# Minibinder design review: an Ideonella dechloratans transcriptional regulator

The target is a winged helix-turn-helix transcriptional regulator from Ideonella dechloratans.

Target sequence: MPASPSPIDPDELGAALGELRGLLGRLQRRLRSQSELRQFNTAQVAVFHHLIRHEDATVAELAQVEHMRPQSMGAVVASLQALGLVQGRPDPGDGRKVLLSLTAAGRRAVHDSRASRDDWLLAAVSRLCSPQEQALLVQAVPLLARLADAED

Starting binder sequence: SPFSRALELLTRLMRNPDDADDARELRSLLKSGDPEVAELRGEIEAAPASGILDPESRRKAERVLEIADS

Here is the predicted structure of the unmutated complex.
Amino acid sequence: MPASPSPIDPDELGAALGELRGLLGRLQRRLRSQSELRQFNTAQVAVFHHLIRHEDATVAELAQVEHMRPQSMGAVVASLQALGLVQGRPDPGDGRKVLLSLTAAGRRAVHDSRASRDDWLLAAVSRLCSPQEQALLVQAVPLLARLADAED
Amino acid sequence: SPFSRALELLTRLMRNPDDADDARELRSLLKSGDPEVAELRGEIEAAPASGILDPESRRKAERVLEIADS
């Protein structure tokens, strides 16, 4: 039964957070290799993630979020439309705008990718981590979510 | 899975449409009767009507549809 926790040395915390940043990048690359979306480039994957989270978007909105020129994002979207993964419809509020969304096939591709990735991660954690370490990972999730959702 | 393989082959064929081995495998998957592959085919067939396609992307969509029908 431990006493009250002592404050962590700021230098030690800083070093650990630096290592964490590097490890998050390595883990993300490892998880991506387990994904059924691995054949898609970064911009294509970003479109999938945006449309699953936000339901629909225009090319202009996607380009702004991804810091790309609209012409370049238009080409990315057109490639996904040609594969039957993204569809467009007129914006009811402005008939000149096209609202993009995932098709059923597009949603399945994202779902299958997440399932394969999650299956690998669960198996790896079950094999490599003790029950106490697993409990620690579960407790860390809301902390990481808070950081990921932080506003400036 | 047959869906994931079909999607991979489609993506490769959009970049290199002359790959006879990939085209043959895709046709086999499309004829297999797999319901998820059939769903993907239906969405590709609907793609020319979805808007925002430019001429190059329309040509790519048409080529993908030709492969899907062959």

Every structure and binding outcome here comes from computation rather than experiment.

## 1. L7F

Binding-wise, the L7F candidate is predicted to be severely impaired against the starting design, which serves as the first reference. Leu7, in the binder's first helix, rests against the hydrophobic target residues Phe40 and Leu85. Phenylalanine is also hydrophobic, but it is larger and flatter, and the candidate has no reliable bound position. The site probably selects for shape as well as greasiness, and Leu7 stays.

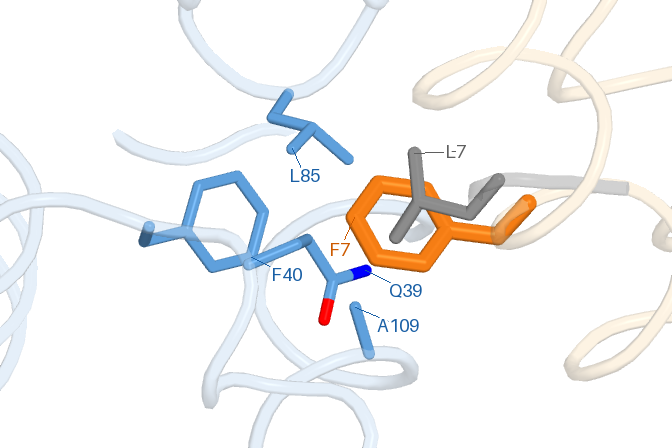
L7F, with the old side chain in gray, the new one in orange, and target residues Gln39, Phe40, Leu85 and Ala109 in blue. Dashes in these pictures mark polar contacts in a single prediction; the text follows the consensus of the predictions, so the two can differ.

## 2. L7H

The binder is modified through L7H, and its predicted affinity falls sharply. Histidine brings a polar ring to the spot where leucine meets target Phe40 and Leu85, and the modelled complex becomes uncertain. Those two side chains offer no hydrogen-bonding partner for the ring nitrogens, so a burial penalty may add to the loss of leucine's shape. The swap is dropped.

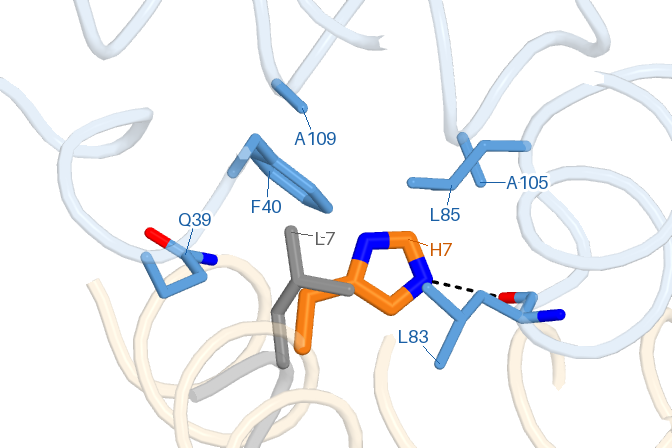
L7H among target residues Gln39, Phe40, Leu83, Leu85, Ala105 and Ala109.

## 3. E39D

The E39D candidate shows reduced predicted binding. Glu39, in the binder's third helix, touches target Ala104 and forms a salt bridge with target Arg108. Aspartate keeps the charge but is one methylene shorter, which may leave it too far from the arginine. With no dependable pose for the candidate, that remains an inference. The reference keeps Glu39.

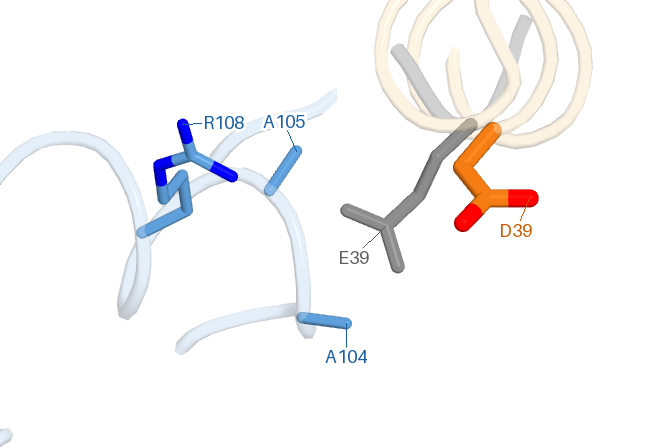
E39D beside target residues Ala104, Ala105 and Arg108.

## 4. L53I

The computed affinity of the L53I candidate, set against the reference, comes out about even. Leu53, in a binder loop, lies against target Ala78 and Gln81, whereas isoleucine meets Gln81 and Ala82. Elsewhere, binder Ser4 loses touch with target Glu36, and the backbone hydrogen bond between binder Ser50 and target Gly88 disappears. Neither contact seems essential, but the swap brings no gain and is not carried forward.

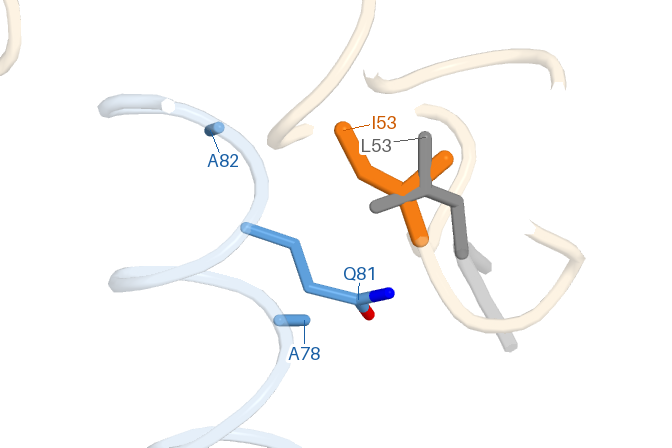
L53I with target residues Ala78, Gln81 and Ala82.

## 5. V64I

For V64I, the predicted effect on binding is neutral. Position 64 is in the binder's fourth helix, and neither valine nor the slightly larger isoleucine makes lasting contact with the target, which may be why the extra carbon matters so little. The contact between binder Ser4 and target Glu36 again goes without evident cost. The reference is unchanged.

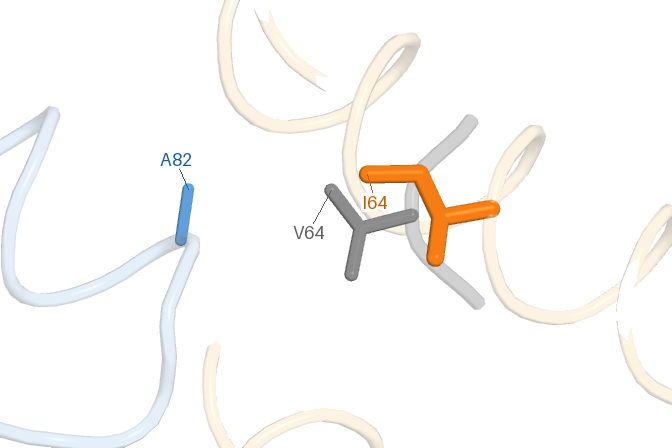
V64I shown with target Ala82.

## 6. F3W

In terms of binding, the F3W candidate is predicted to be impaired. Phe3, early in the binder's first helix, lays its ring against target Ala105, Arg108 and Ala109. Small alanine side chains let an aromatic ring come close to a helix, but tryptophan's double ring may be too broad for this patch. The candidate cannot be placed with confidence, so a steric cause is only plausible. Phe3 is retained.

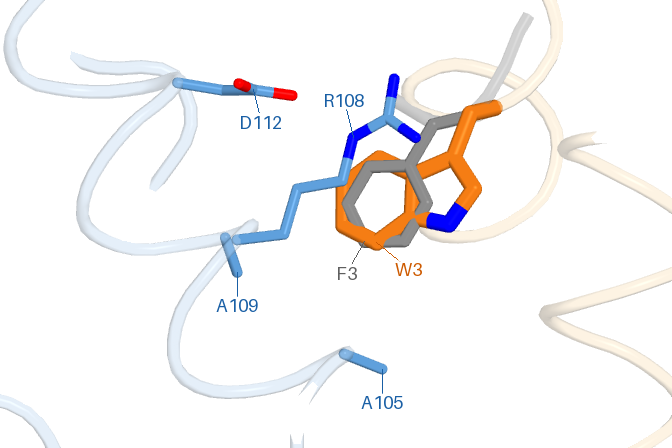
F3W next to target residues Ala105, Arg108, Ala109 and Asp112.

## 7. S4I

With S4I, the binder's modelled affinity for the target falls. Ser4, in the first helix, touches Glu36 in a target loop, and the isoleucine version has no trustworthy docking. Candidates 4 and 5 lose that contact harmlessly, so its loss alone is an unlikely cause. A bulkier, nonpolar side chain may simply sit badly beside the charged glutamate. Serine stays.

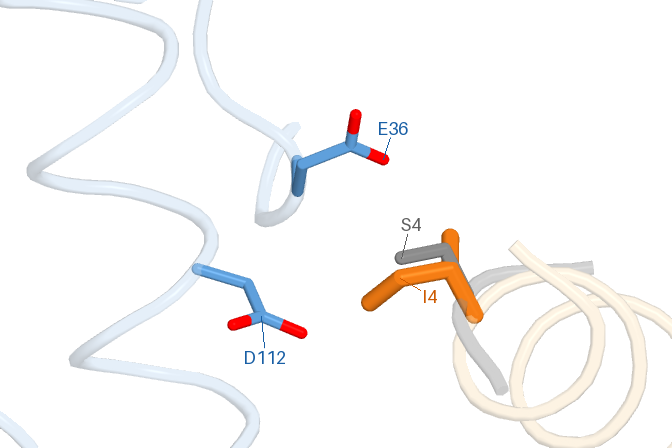
S4I with target residues Glu36 and Asp112.

## 8. E43K

The E43K candidate shows greatly reduced binding in the prediction. Glu43, in the binder's third helix, fits against the target loop residues Gly84 and Thr103 without forming a salt bridge. Lysine reverses the charge and lengthens the side chain, and no convincing complex emerges. The carboxylate's shape or polarity may suit this spot, though the contacts do not explain so large a drop. The swap is discarded.

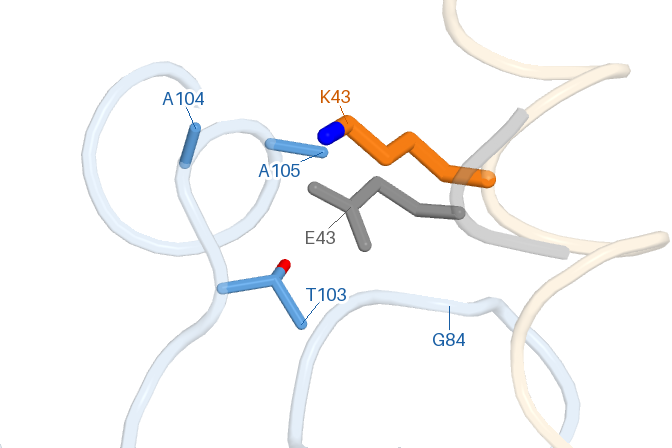
E43K near target residues Gly84, Thr103, Ala104 and Ala105.

## 9. M14R

Set against the reference, the expected affinity of the M14R candidate comes out behind. Met14, in the binder's first helix, makes a hydrophobic contact with target Leu83. Arginine is also long and flexible, but its charged tip is costly to shield from water against a leucine. That is a likely reason, although the candidate's bound arrangement is too uncertain to confirm it. Met14 remains.

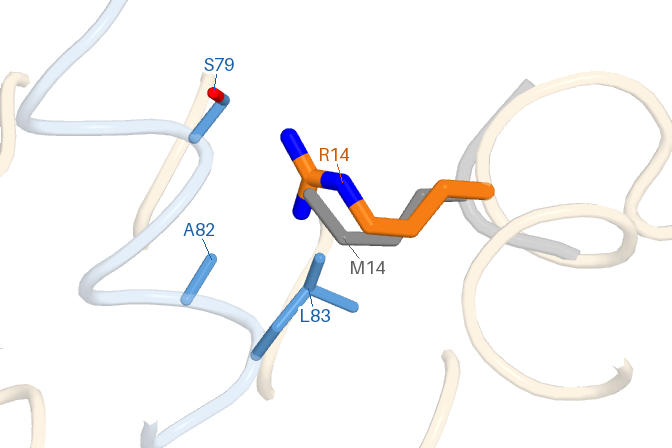
M14R alongside target residues Ser79, Ala82 and Leu83.

## 10. E43L

The computed effect of E43L is strongly unfavorable for binding. Leucine puts a nonpolar branch where the binder's glutamate meets target Gly84 and Thr103, and the binder again lacks a well-defined placement. Since a neutral replacement and a positive one both fare badly, added positive charge cannot be the whole explanation. Something particular to glutamate appears to matter, and Glu43 is kept.

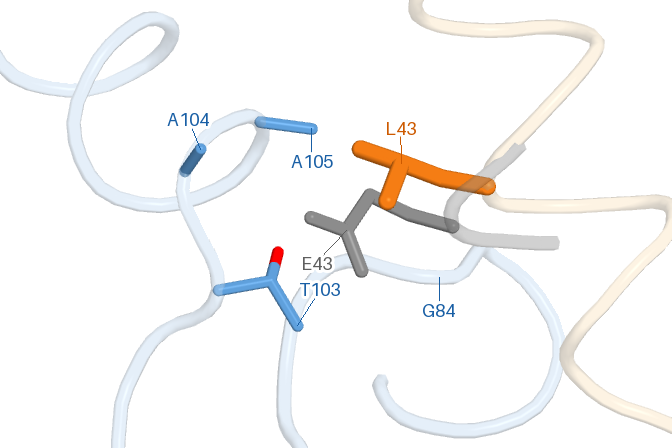
E43L near target residues Gly84, Thr103, Ala104 and Ala105.

## 11. T11V

Binding-wise, the T11V candidate is predicted to be essentially unchanged. Thr11, in the binder's first helix, touches target Gln39. Valine replaces its hydroxyl with a methyl and also reaches target Phe40 and Leu83. Binder Arg15 gains a hydrogen bond to the backbone of target Gln39, and binder Leu40 meets target Ala105, while the bond from binder Ser50 to target Gly88 is lost. The added contacts yield no clear advantage, so the reference keeps threonine.

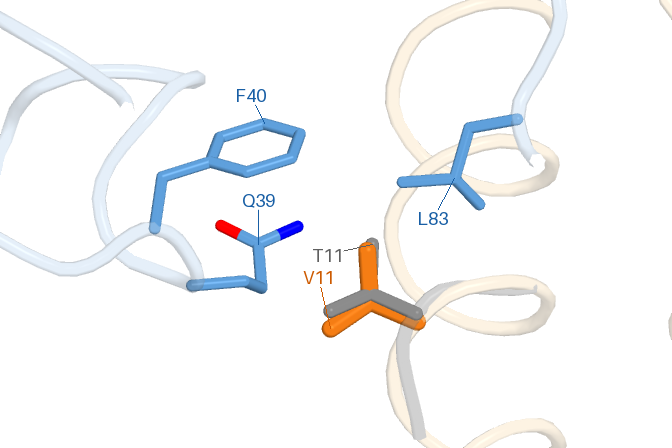
T11V with target residues Gln39, Phe40 and Leu83.

## 12. I44M

The binder is altered through I44M, and its predicted affinity holds steady. Ile44, in the third helix, leans on target Leu83, and methionine does the same. The contact appears to accept either a branched or an unbranched hydrophobic side chain of about this size. The starting design remains the reference.

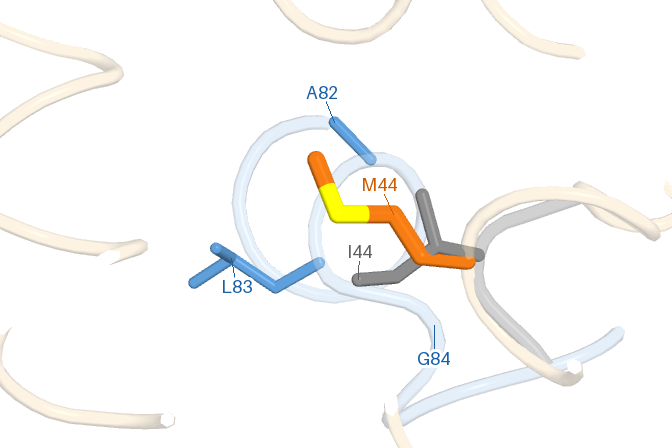
I44M beside target residues Ala82, Leu83 and Gly84.

## 13. P48I

The P48I candidate shows greatly improved predicted binding. Position 48 lies late in the binder's third helix, and neither proline nor isoleucine holds a steady contact with the target. The only interface change is the loss of the backbone hydrogen bond between binder Ser50 and target Gly88, so the contacts do not explain the gain. Proline restricts the backbone and lacks an amide hydrogen, and replacing it may let the helix and the following loop settle better. This candidate becomes the reference.

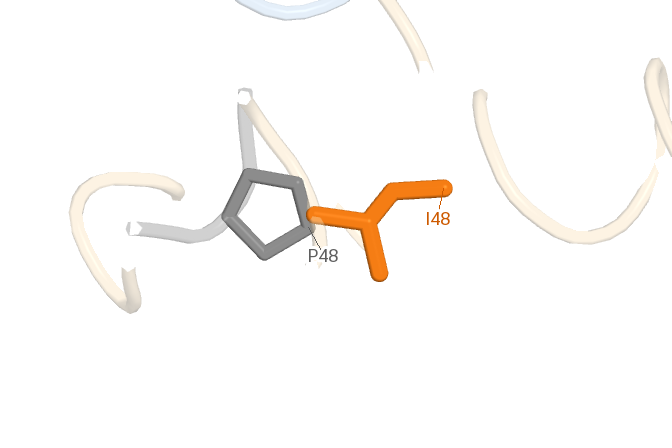
P48I, with no target residue near enough to be drawn.

## 14. E36A

The modelled affinity of the E36A candidate, set against the new reference, comes out ahead. Glu36, in the binder's third helix, forms a salt bridge with target Arg108 but also sits close to the negatively charged target Asp112. Alanine still touches Arg108 and sheds both the bridge and the like-charge pairing. Relief of that repulsion plausibly outweighs the lost attraction, and alanine's preference for helices may help. The reference now carries E36A/P48I.

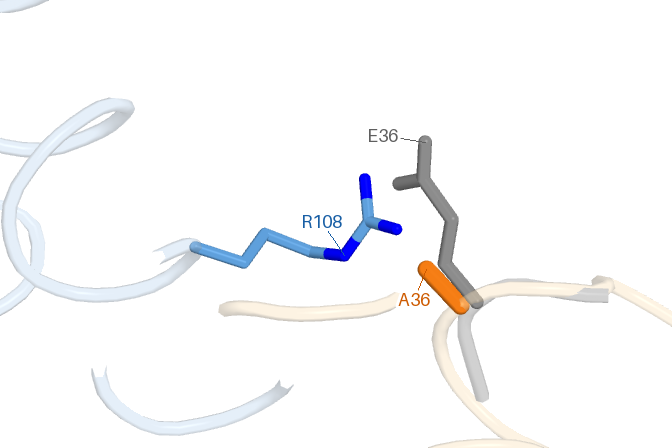
E36A next to target Arg108.

## 15. L7N

For L7N, the expected effect on binding is highly unfavorable. Asparagine is close to leucine in size, but its polar amide is a poor partner for target Phe40 and Leu85, and the candidate has no credible bound pose. Together with the phenylalanine and histidine results, this suggests that binder position 7 needs both leucine's shape and its nonpolar surface. The swap is not kept.

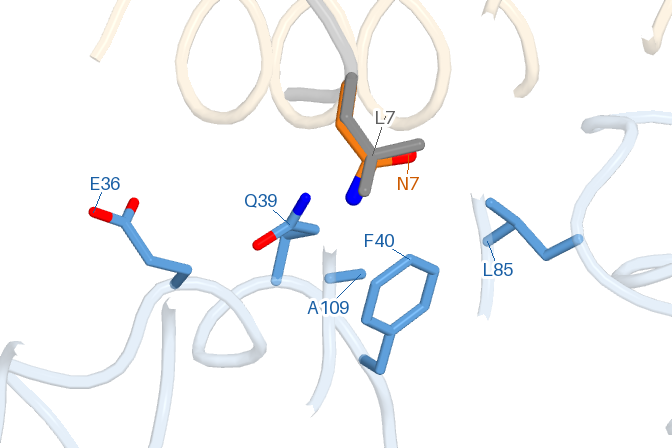
L7N laid onto the earlier design's pose, with target residues Glu36, Gln39, Phe40, Leu85 and Ala109.

## 16. S57F

In terms of binding, the S57F candidate is predicted to be improved. Ser57, in the binder's fourth helix, only grazes target Ala78 and Ala82, whereas phenylalanine settles against Ala78, Ser79 and Ala82. The ring probably covers a shallow stretch of helix that serine is too small to fill. Contacts seen in the starting design also return, with binder Leu53 on target Ala78 and binder Ala61 on target Ala82. The reference becomes E36A/P48I/S57F.

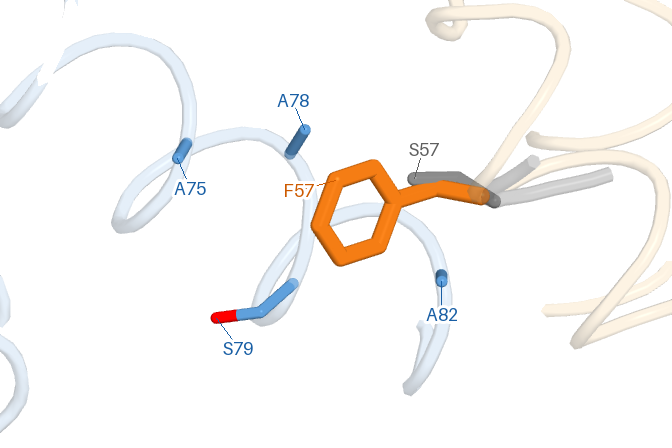
S57F with target residues Ala75, Ala78, Ser79 and Ala82.

## 17. G42R

With G42R, the binder's computed affinity stays about level. Position 42 is in the third helix, next to the sensitive Glu43, yet neither glycine nor arginine engages the target consistently. The long, charged side chain presumably points into solvent. The swap is not carried forward.

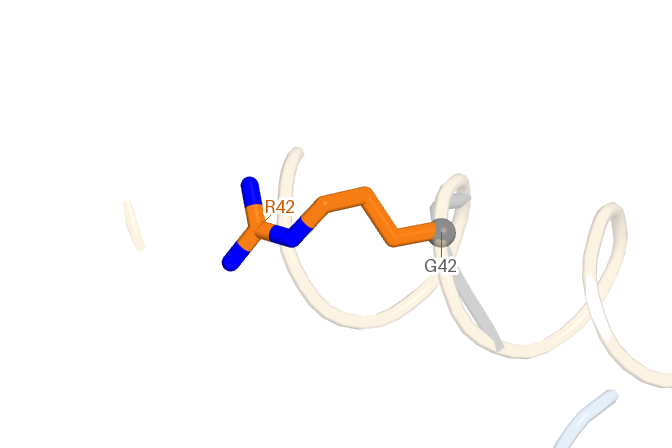
G42R, with no target residue close enough to appear.

## 18. A61Q

The A61Q candidate shows weaker predicted binding. Ala61, in the binder's fourth helix, sits against target Ala82. Glutamine forms a hydrogen bond to that residue's backbone, but binder Ile52 loses contact with target Gly88, and binder Leu53 with target Ala78. The longer side chain may prop the neighboring loop away from the target, costing more than the bond returns. Ala61 stays.

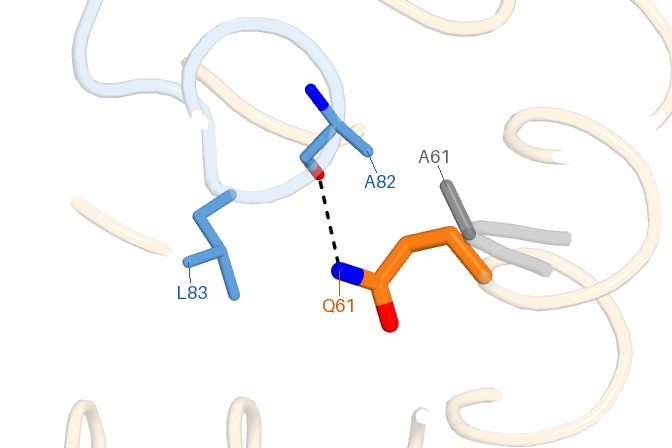
A61Q beside target residues Ala82 and Leu83.

## The resulting design and what the target favors

The best design overall is candidate 16, E36A/P48I/S57F. It is predicted to bind far better than the starting design, and its interface is modelled with confidence.

Final binder sequence: SPFSRALELLTRLMRNPDDADDARELRSLLKSGDPAVAELRGEIEAAIASGILDPEFRRKAERVLEIADS

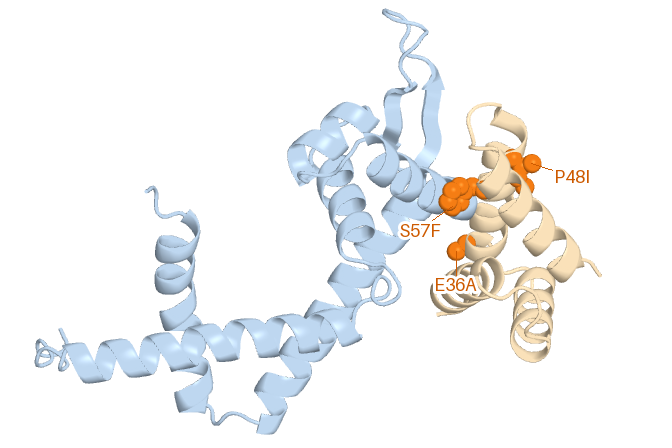
The whole final complex, with the target in pale blue, the binder in pale orange, and the side chains that differ from the start as orange spheres.

The predictions favor close nonpolar coverage of the target from Ala78 to Leu85, along with Phe40. Binder Leu7 meets target Phe40, Leu83 and Leu85, and binder Met14 and Ile44 also bear on Leu83. Binder Leu53, Phe57 and Ala61 gather around target Ala82, with an aromatic ring preferred to serine at 57 and a small side chain preferred at 61. Methionine at 44 and isoleucine at 53 are tolerated. Binder Ile52 extends the interface to target Gly88, Arg89 and Val98, though no swap tests it.

Around target Thr103 to Ala109, the predictions favor phenylalanine at binder position 3, a glutamate at 39 that reaches target Arg108, and a glutamate at 43 against target Gly84 and Thr103. At binder position 36, near target Asp112, alanine does better than glutamate. Away from direct contact, isoleucine is strongly preferred to proline at binder position 48.

On the binder, the predictions argue against rings or polar groups at 7, extra bulk at 3, 4 or 61, arginine at 14, a shorter acid at 39, and lysine or leucine at 43. They also caution against valuing a salt bridge or hydrogen bond in isolation, since at both 36 and 61 the design predicted to bind better is the one without it.